Student: What is the starting design, and how does it sit on its target, a DUF4286 family protein from Sodaliphilus pleomorphus?

Target: MIVFNTTFHVGEAHCQEFLAWLREEYVPRATAHGVLIHPRLHRIMGHRGADADGGVSYALQLEVASLGQLQRWNLAVGKDLMARMASRFGSRVVAFSTMMEKLEL

Starting minibinder: SDDDDEDLSIEEIEEIIMDLFLAQVEALKGEDPDEVEKKFEHVIEIFAIQFGPSDDSTDPEVVAKILIEKIKEILNS

Structure prediction before any mutation:
């Protein structure tokens, strides 16, 4: 399994609106086809750099079986979601995505 | 076909990351370029702290420089 991590940095005044949008639009659309699954959301805490501009950072993690499936998801869904986020929030919300291999304990 | 489910090279991983990043930045045309650059420097710094430099990982400062130059290309030129 691959963990698709997206870190969002959100302007302080927009956190409640962003979280509502994330829960109501982003996550349902990102998981609608069953390719990305198991959404997990965390607020990044205790980091002075994360709060330096008065903003708040969140990490959303999703799981996918392969990079090939992630690329197909990206073309069908992911790029559109990034464009929708940017159109709705402008520069008040930015995001950066990474991939990690899920290891078992 | 099974070829779509195989592991991708590092370049293909970077392509997915870049595609998502560019889709976002293209939609930010019309925003203040300096504010966009500052926000992305911040989120990339958060990523760099989470994954930190190690003996086997890509240097986060190099990644940040590449992405900031792409932002300048899209928003300023």
């Amino acid at each position: 399994m691959i963990v698709f991590n997206t870190t969002f940095h959100v302007g302080e005044a927009h956190c409640q609106e962003f979280l509502a949008w994330l829960r109501e639009e982003y996550v349902p659309r990102a998981t609608a086809h069953g390719v990305l699954i198991h959404p997990r959301l965390h607020r990044i805490m205790g980091h002075r750099g994360a709060d330096a501009d008065g903003g708040v950072s969140y990490a959303l993690q999703l799981e996918v079986a392969s990079l090939g499936q992630l690329q197909r998801w990206n073309l069908a869904v992911g790029k559109d979601l990034m464009a929708r986020m940017a159109s709705r929030f402008g520069s008040r919300v930015v995001a950066f995505s990474t991939m990690m291999e899920k290891l078992e304990l | 076909s099974d070829d779509d489910d195989e592991d991708l090279s590092i370049e293909e991983i970077e392509e997915i990351i870049m595609d998502l990043f560019l889709a976002q930045v293209e939609a930010l045309k019309g925003e203040d370029p300096d504010e966009v650059e500052k926000k992305f420097e911040h989120v990339i710094e958060i990523f760099a702290i989470q994954f930190g430099p190690s003996d086997d990982s890509t240097d986060p400062e190099v990644v940040a420089k590449i992405l900031i130059e792409k932002i300048k290309e899209i928003l300023n030129s």

Tutor: The binder's first helix lays Ile13, Ile16 and Leu20 along the target's helices, while its second rests Val43 and Phe47 on the target's strands, around Phe96. All structures and binding outcomes here are computational predictions, computed from a model of the interface rather than measured.

Student: What does Asp19→Ser + Val43→Pro do to the binder?

Tutor: The pair is expected to help and becomes the best design so far. In the first helix, Ser19 trades contact with target Lys79 for a hydrogen bond to Asn74. Pro43 keeps target Thr7, His9 and Val94 but loses Phe96. Either substitution could be responsible.

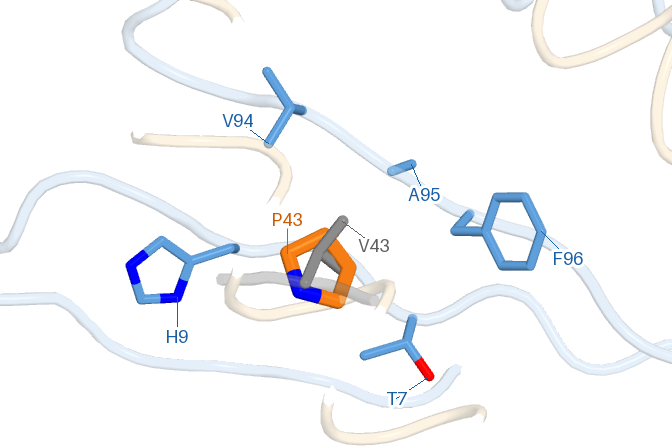
Val43→Pro near target His9 and Val94, with the old side chain gray, the new one orange and the target blue. The close-ups each come from a single predicted structure, whose polar contacts are dashed; some don't hold up in repeat predictions, and the text doesn't count them.

Student: And Glu12→Asp + Leu20→Met + Leu28→Ala?

Tutor: That is much less likely to bind, by the model, and has no reliable placement. Leu20 normally nestles among target Phe4, Asn74, Gly78 and Met82, while Glu12 meets Leu67 and Leu28 covers Ala86 and Gly90. Disturbing all three may cost too much packing.

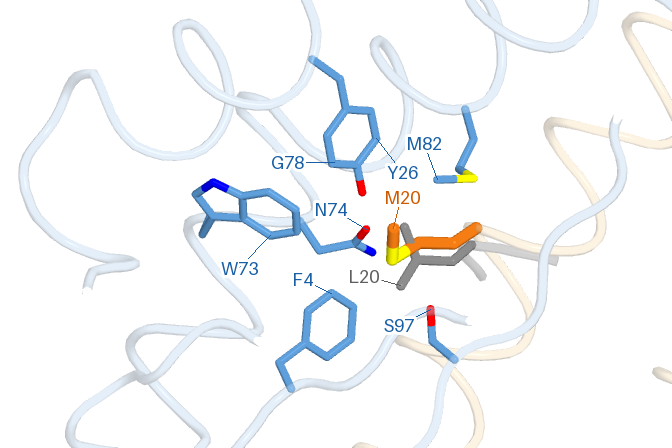
Leu20→Met near target Phe4 and Met82.

Student: How about Ser1→Asn + Ile13→Tyr?

Tutor: Predicted binding is about the same, so neither is kept. Position 1 has no steady contact, and Tyr13 meets target Leu67 and Met99 as isoleucine does, suggesting room for a ring.

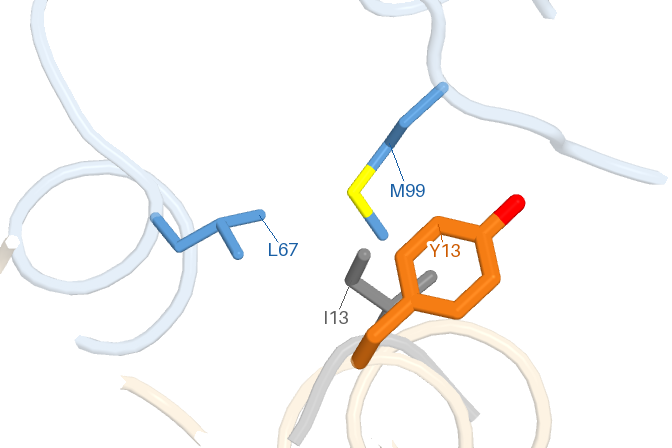
Ile13→Tyr beside target Leu67 and Met99.

Student: Leu20→Val + Glu31→Gln?

Tutor: This is expected to be a far weaker binder. The shorter Val20 loses target Phe4 and Gly78, probably leaving the pocket underfilled. In the loop, Gln31 touches target Gly90 but lacks glutamate's hydrogen bond to Ser91.

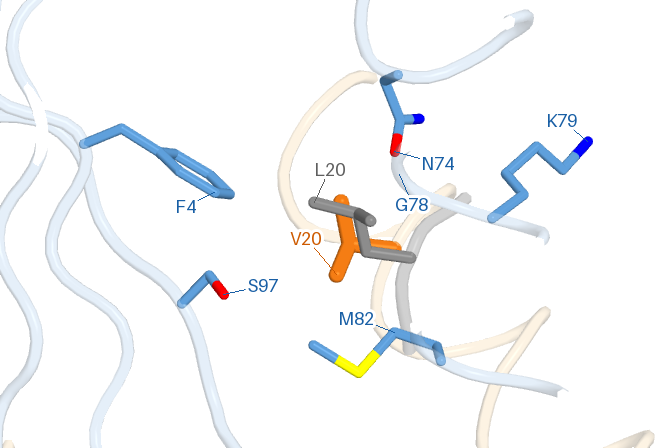
Leu20→Val near target Phe4, Gly78 and Met82.

Student: What about Lys39→Glu + Phe51→Leu?

Tutor: It is computed to be strongly unfavorable, with no dependable pose. Lys39 otherwise lies against target Val94, and Phe51 against Thr98 and Met100. The charge reversal or the lost ring could be to blame.

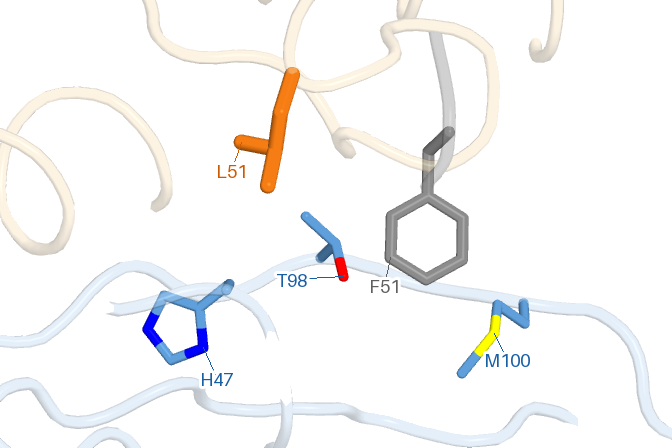
Phe51→Leu, laid onto the earlier design's pose, near target Thr98 and Met100.

Student: Leu20→Phe + Ala27→Leu?

Tutor: These are expected to hurt badly, and the model cannot place the binder confidently. Both add bulk where the first helix lies close to the target, in the Phe4 pocket and against Ala83, so crowding is plausible.

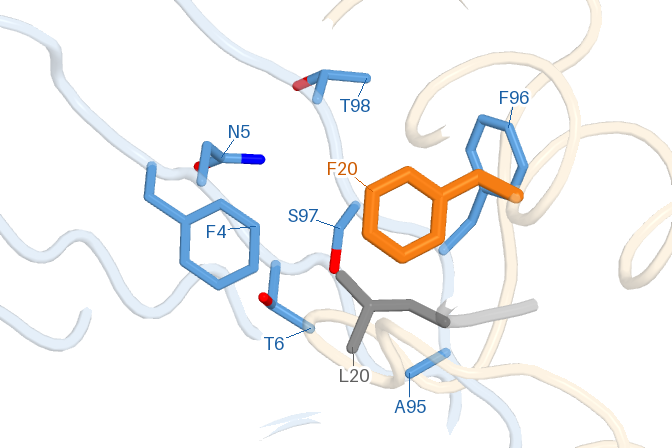
Leu20→Phe, laid onto the earlier design's pose, near target Phe4 and Phe96.

Student: How does Ile17→Gln + Lys39→Ala + Ile46→Lys fare?

Tutor: It is more likely to bind, by the model, and all three carry forward. Gln17 gives up target Phe96, keeps Met99 and hydrogen-bonds to the Ser97 backbone; an amide suits a strand's exposed backbone groups. Ala39 shifts from target Val94 to Ser91, and Lys46 stays against His47. The credit cannot be divided.

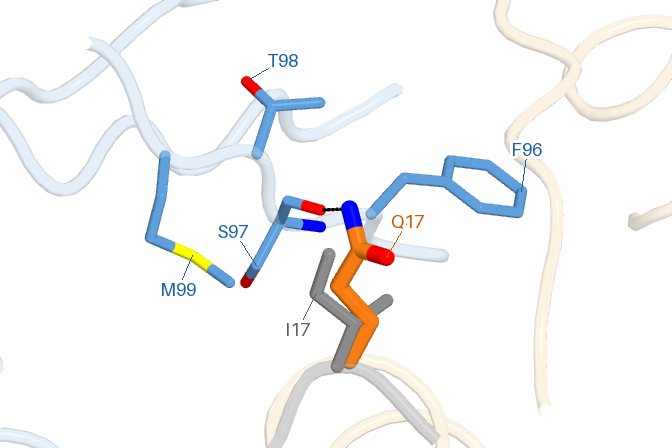
Ile17→Gln beside target Ser97 and Met99.

Student: Glu12→Asp + Leu28→Phe?

Tutor: The pair is computed to be roughly neutral and is not adopted. Phe28 keeps target Ala86 and exchanges Gly90 for Met85 and Val94, while Asp12 loses Leu67. Gains and losses may cancel.

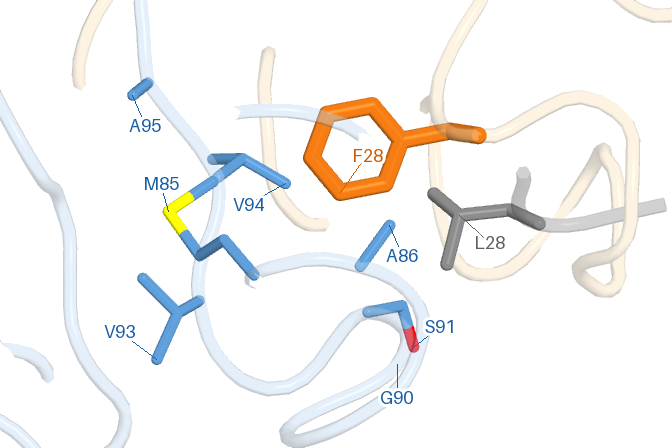
Leu28→Phe near target Met85, Ala86 and Val94.

Student: Gln24→Trp + His42→Met?

Tutor: The model makes this far less likely to bind. Trp24 moves the first helix's hydrogen bond from the backbone of target Ala95 to that of Val93. Met42 cannot keep histidine's bond to the Gly49 backbone and only grazes Asp53. Several binder contacts with target Phe96 also vanish, suggesting a disturbed second helix.

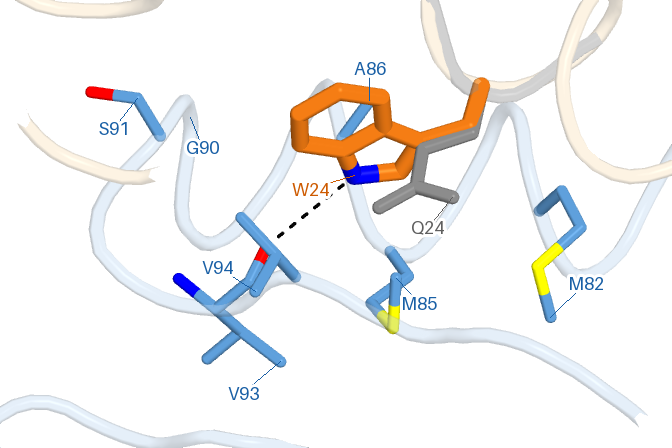
Gln24→Trp near target Met85, Val93 and Val94.

Student: What comes of Glu15→Pro + Ile16→Val + Ala39→Leu?

Tutor: A much weaker binder is expected, with no trustworthy pose. Proline removes Glu15's hydrogen bond to target Gln71 and may kink the helix. Valine offers less to target Leu70 and Met99, and leucine adds bulk by Ser91.

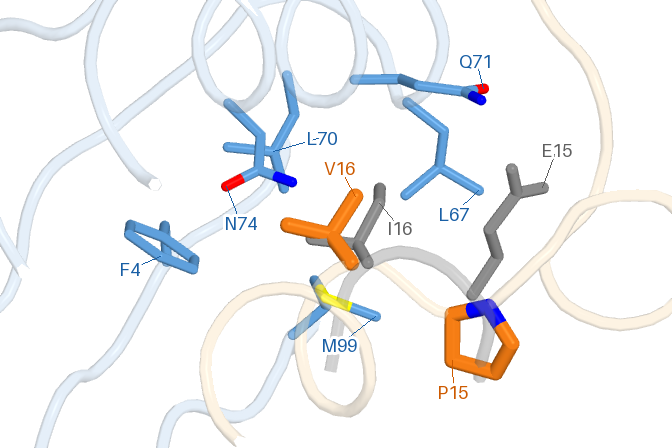
Ile16→Val and Glu15→Pro near target Leu70, Gln71 and Met99.

Student: Phe21→Tyr + Phe47→Arg?

Tutor: That is expected to hurt greatly. Both new residues touch target Phe96, but Arg47 abandons Thr7 and Ile44. A charged side chain probably suits this largely nonpolar patch poorly.

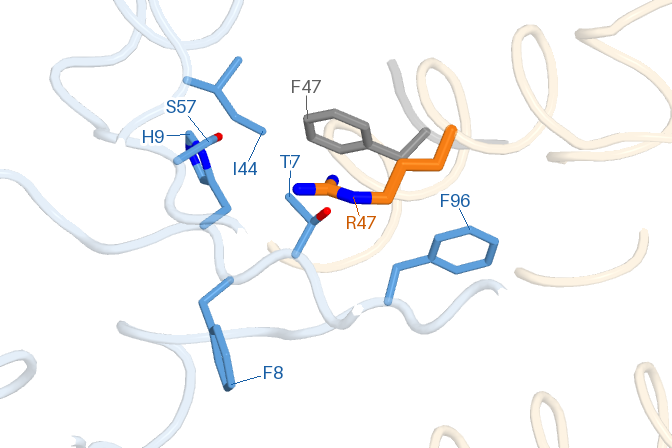
Phe47→Arg near target Thr7, Ile44 and Phe96.

Student: Ser9→Val + Gln17→His + Pro43→Val?

Tutor: The combination is computed to be unfavorable. His17 loses the hydrogen bond to target Ser97 and only brushes Met99. Val9 remains marginal and Val43 keeps proline's partners, so position 17 is the likeliest cause.

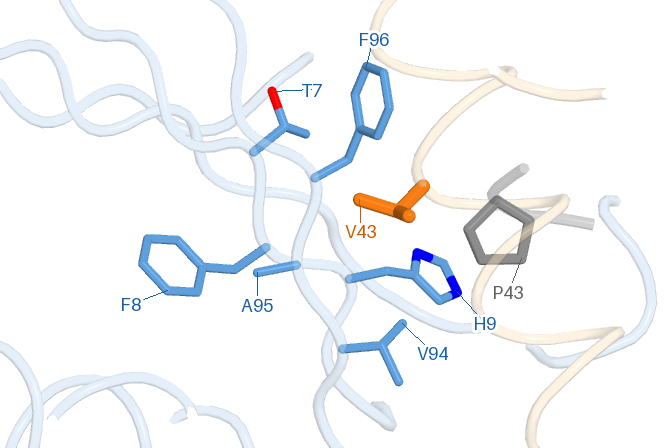
Pro43→Val near target His9, Val94 and Phe96.

Student: Ile13→Met + Glu35→His?

Tutor: Little change in binding is expected, so the best design so far stands. Met13 retains target Leu67 and Met99, and position 35 hardly reaches Ser91 either way.

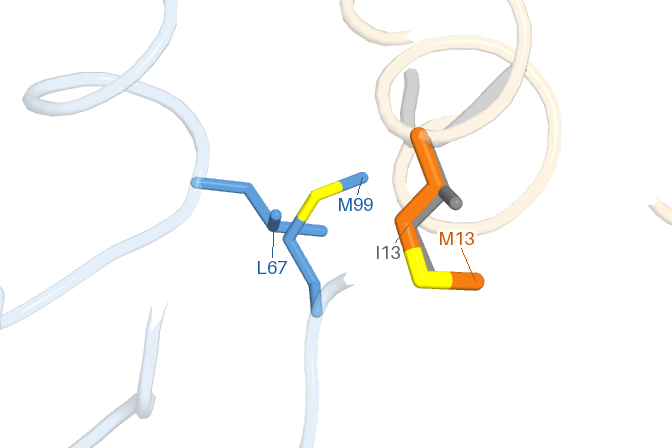
Ile13→Met beside target Leu67 and Met99.

Student: And Lys46→His + Gly52→Ser?

Tutor: This is expected to be a stronger binder, and both are kept. His46 adds a hydrogen bond to target His47 and contact with Ala50, while binder Phe47 gains Val94 and Ala95. Position 52 has no steady contact, so histidine seems the likelier contributor, though serine could affect the loop.

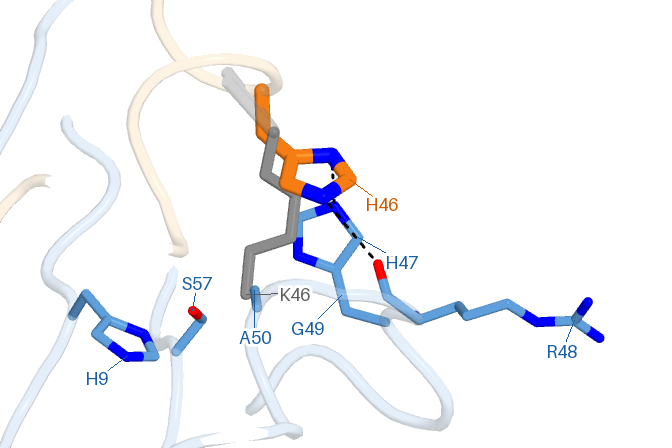
Lys46→His near target His47 and Ala50.

Student: Ser54→Ile + Asn76→Leu?

Tutor: They are expected to hurt. Neither position, in a loop and the third helix respectively, steadily touches the target. Binder Phe47 loses target Val94 and Ala95, but the contacts do not explain why.

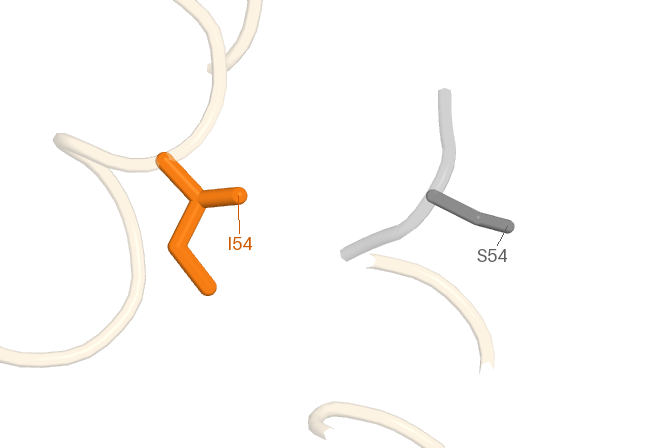
Ser54→Ile, with the old binder laid onto the new pose and no target residue close enough to draw.

Student: Glu15→Ser + Leu20→Gln + Glu73→Ala?

Tutor: This is less likely to bind, by the model. Gln20 hydrogen-bonds to target Asn74, Ser97 and the Gly78 backbone, but loses Phe4. Positions 15 and 73 make little or no contact, so the new bonds apparently fail to replace leucine's nonpolar fit.

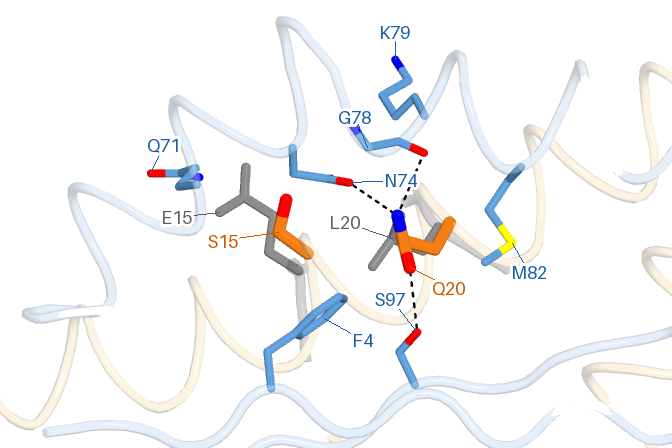
Leu20→Gln and Glu15→Ser near target Phe4, Gln71 and Asn74.

Student: His42→Thr + Phe47→Leu?

Tutor: These are computed to be highly unfavorable. Thr42 hydrogen-bonds to target Asp53 instead of Gly49. Leu47 holds only target Phe96, losing Thr7, Val94 and Ala95, and binder Gln50 loses its backbone bond to Thr98.

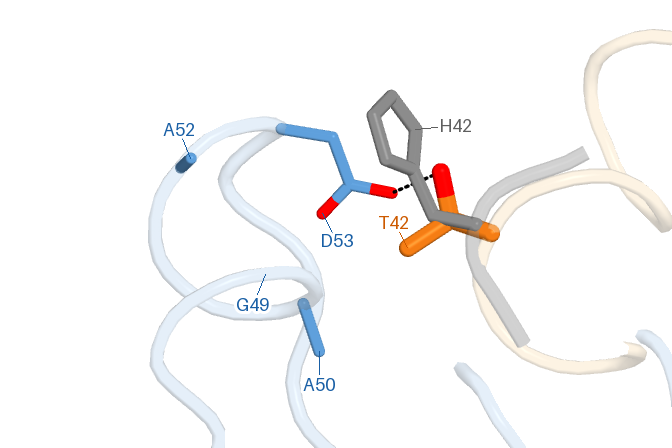
His42→Thr near target Gly49 and Asp53.

Student: What about Phe51→Val + Leu67→Phe in the binder?

Tutor: A weaker binder is expected. Val51 lets go of target Phe96. Phe67 reaches that residue from the third helix but seemingly cannot compensate, and binder Phe47 loses target Thr7 and Val94.

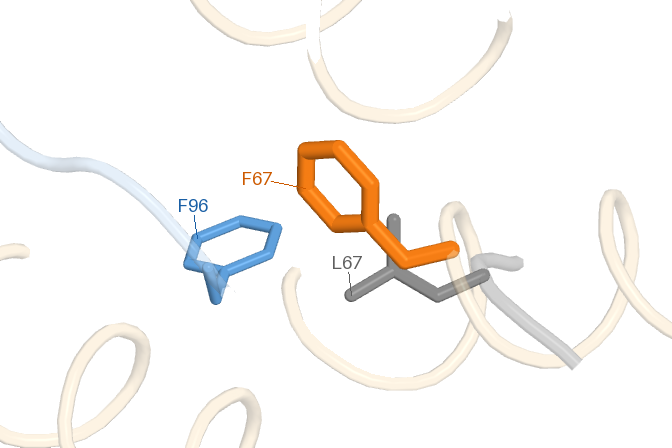
Binder Leu67→Phe beside target Phe96.

Student: Glu15→Leu + Phe47→Leu?

Tutor: The model finds this much less likely to bind. Position 15 still just skims target Gln71. Leu47 touches target Thr7, His47 and Phe96 but misses Val94 and Ala95, and binder Gln50 again loses its bond to Thr98. Two large predicted losses sharing Leu47 suggest that the broad ring matters.

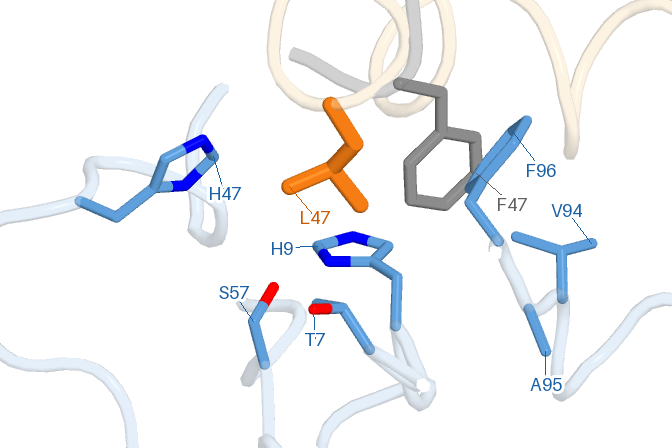
Phe47→Leu near target Thr7, Val94 and Phe96.

Student: Which design is best overall?

Tutor: The one carrying Ile17→Gln + Asp19→Ser + Lys39→Ala + Val43→Pro + Ile46→His + Gly52→Ser. It is expected to be a far stronger binder than the start, with a confidently modelled interface.

Its sequence: SDDDDEDLSIEEIEEIQMSLFLAQVEALKGEDPDEVEKAFEHPIEHFAIQFSPSDDSTDPEVVAKILIEKIKEILNS

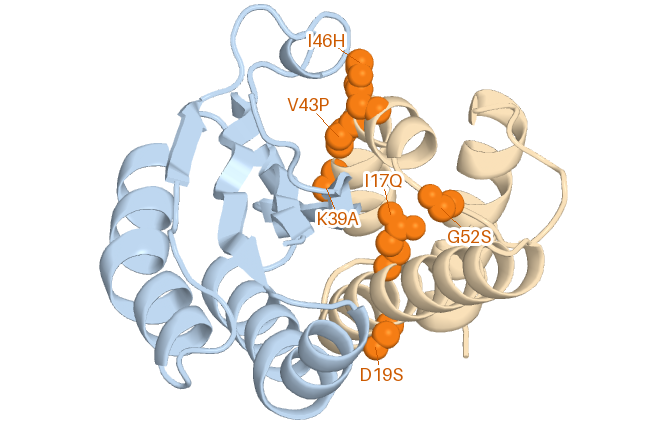
The whole final complex, with the target pale blue, the binder pale orange and side chains that differ from the start as orange spheres.

Student: So what does this target want from a binder?

Tutor: The predictions favor two nonpolar anchors: Leu20 in the pocket by target Phe4 and Met82, and Phe47 across target Val94, Ala95 and Phe96. Binder Ile16 and Phe51 add supporting packing. Around them, the predictions favor well-placed hydrogen bonds: binder Gln17 and Gln24 to the strand backbone at target Ser97 and Ala95, Ser19 to Asn74, and His42 and His46 to the target's Gly49 and His47. Binder positions 13 and 28 seem to tolerate other large hydrophobic side chains.

The predictions argue against resizing Leu20 or making it polar, replacing the rings at 47 and 51, and putting proline at 15. Since every trial combines substitutions, each preference remains an inference.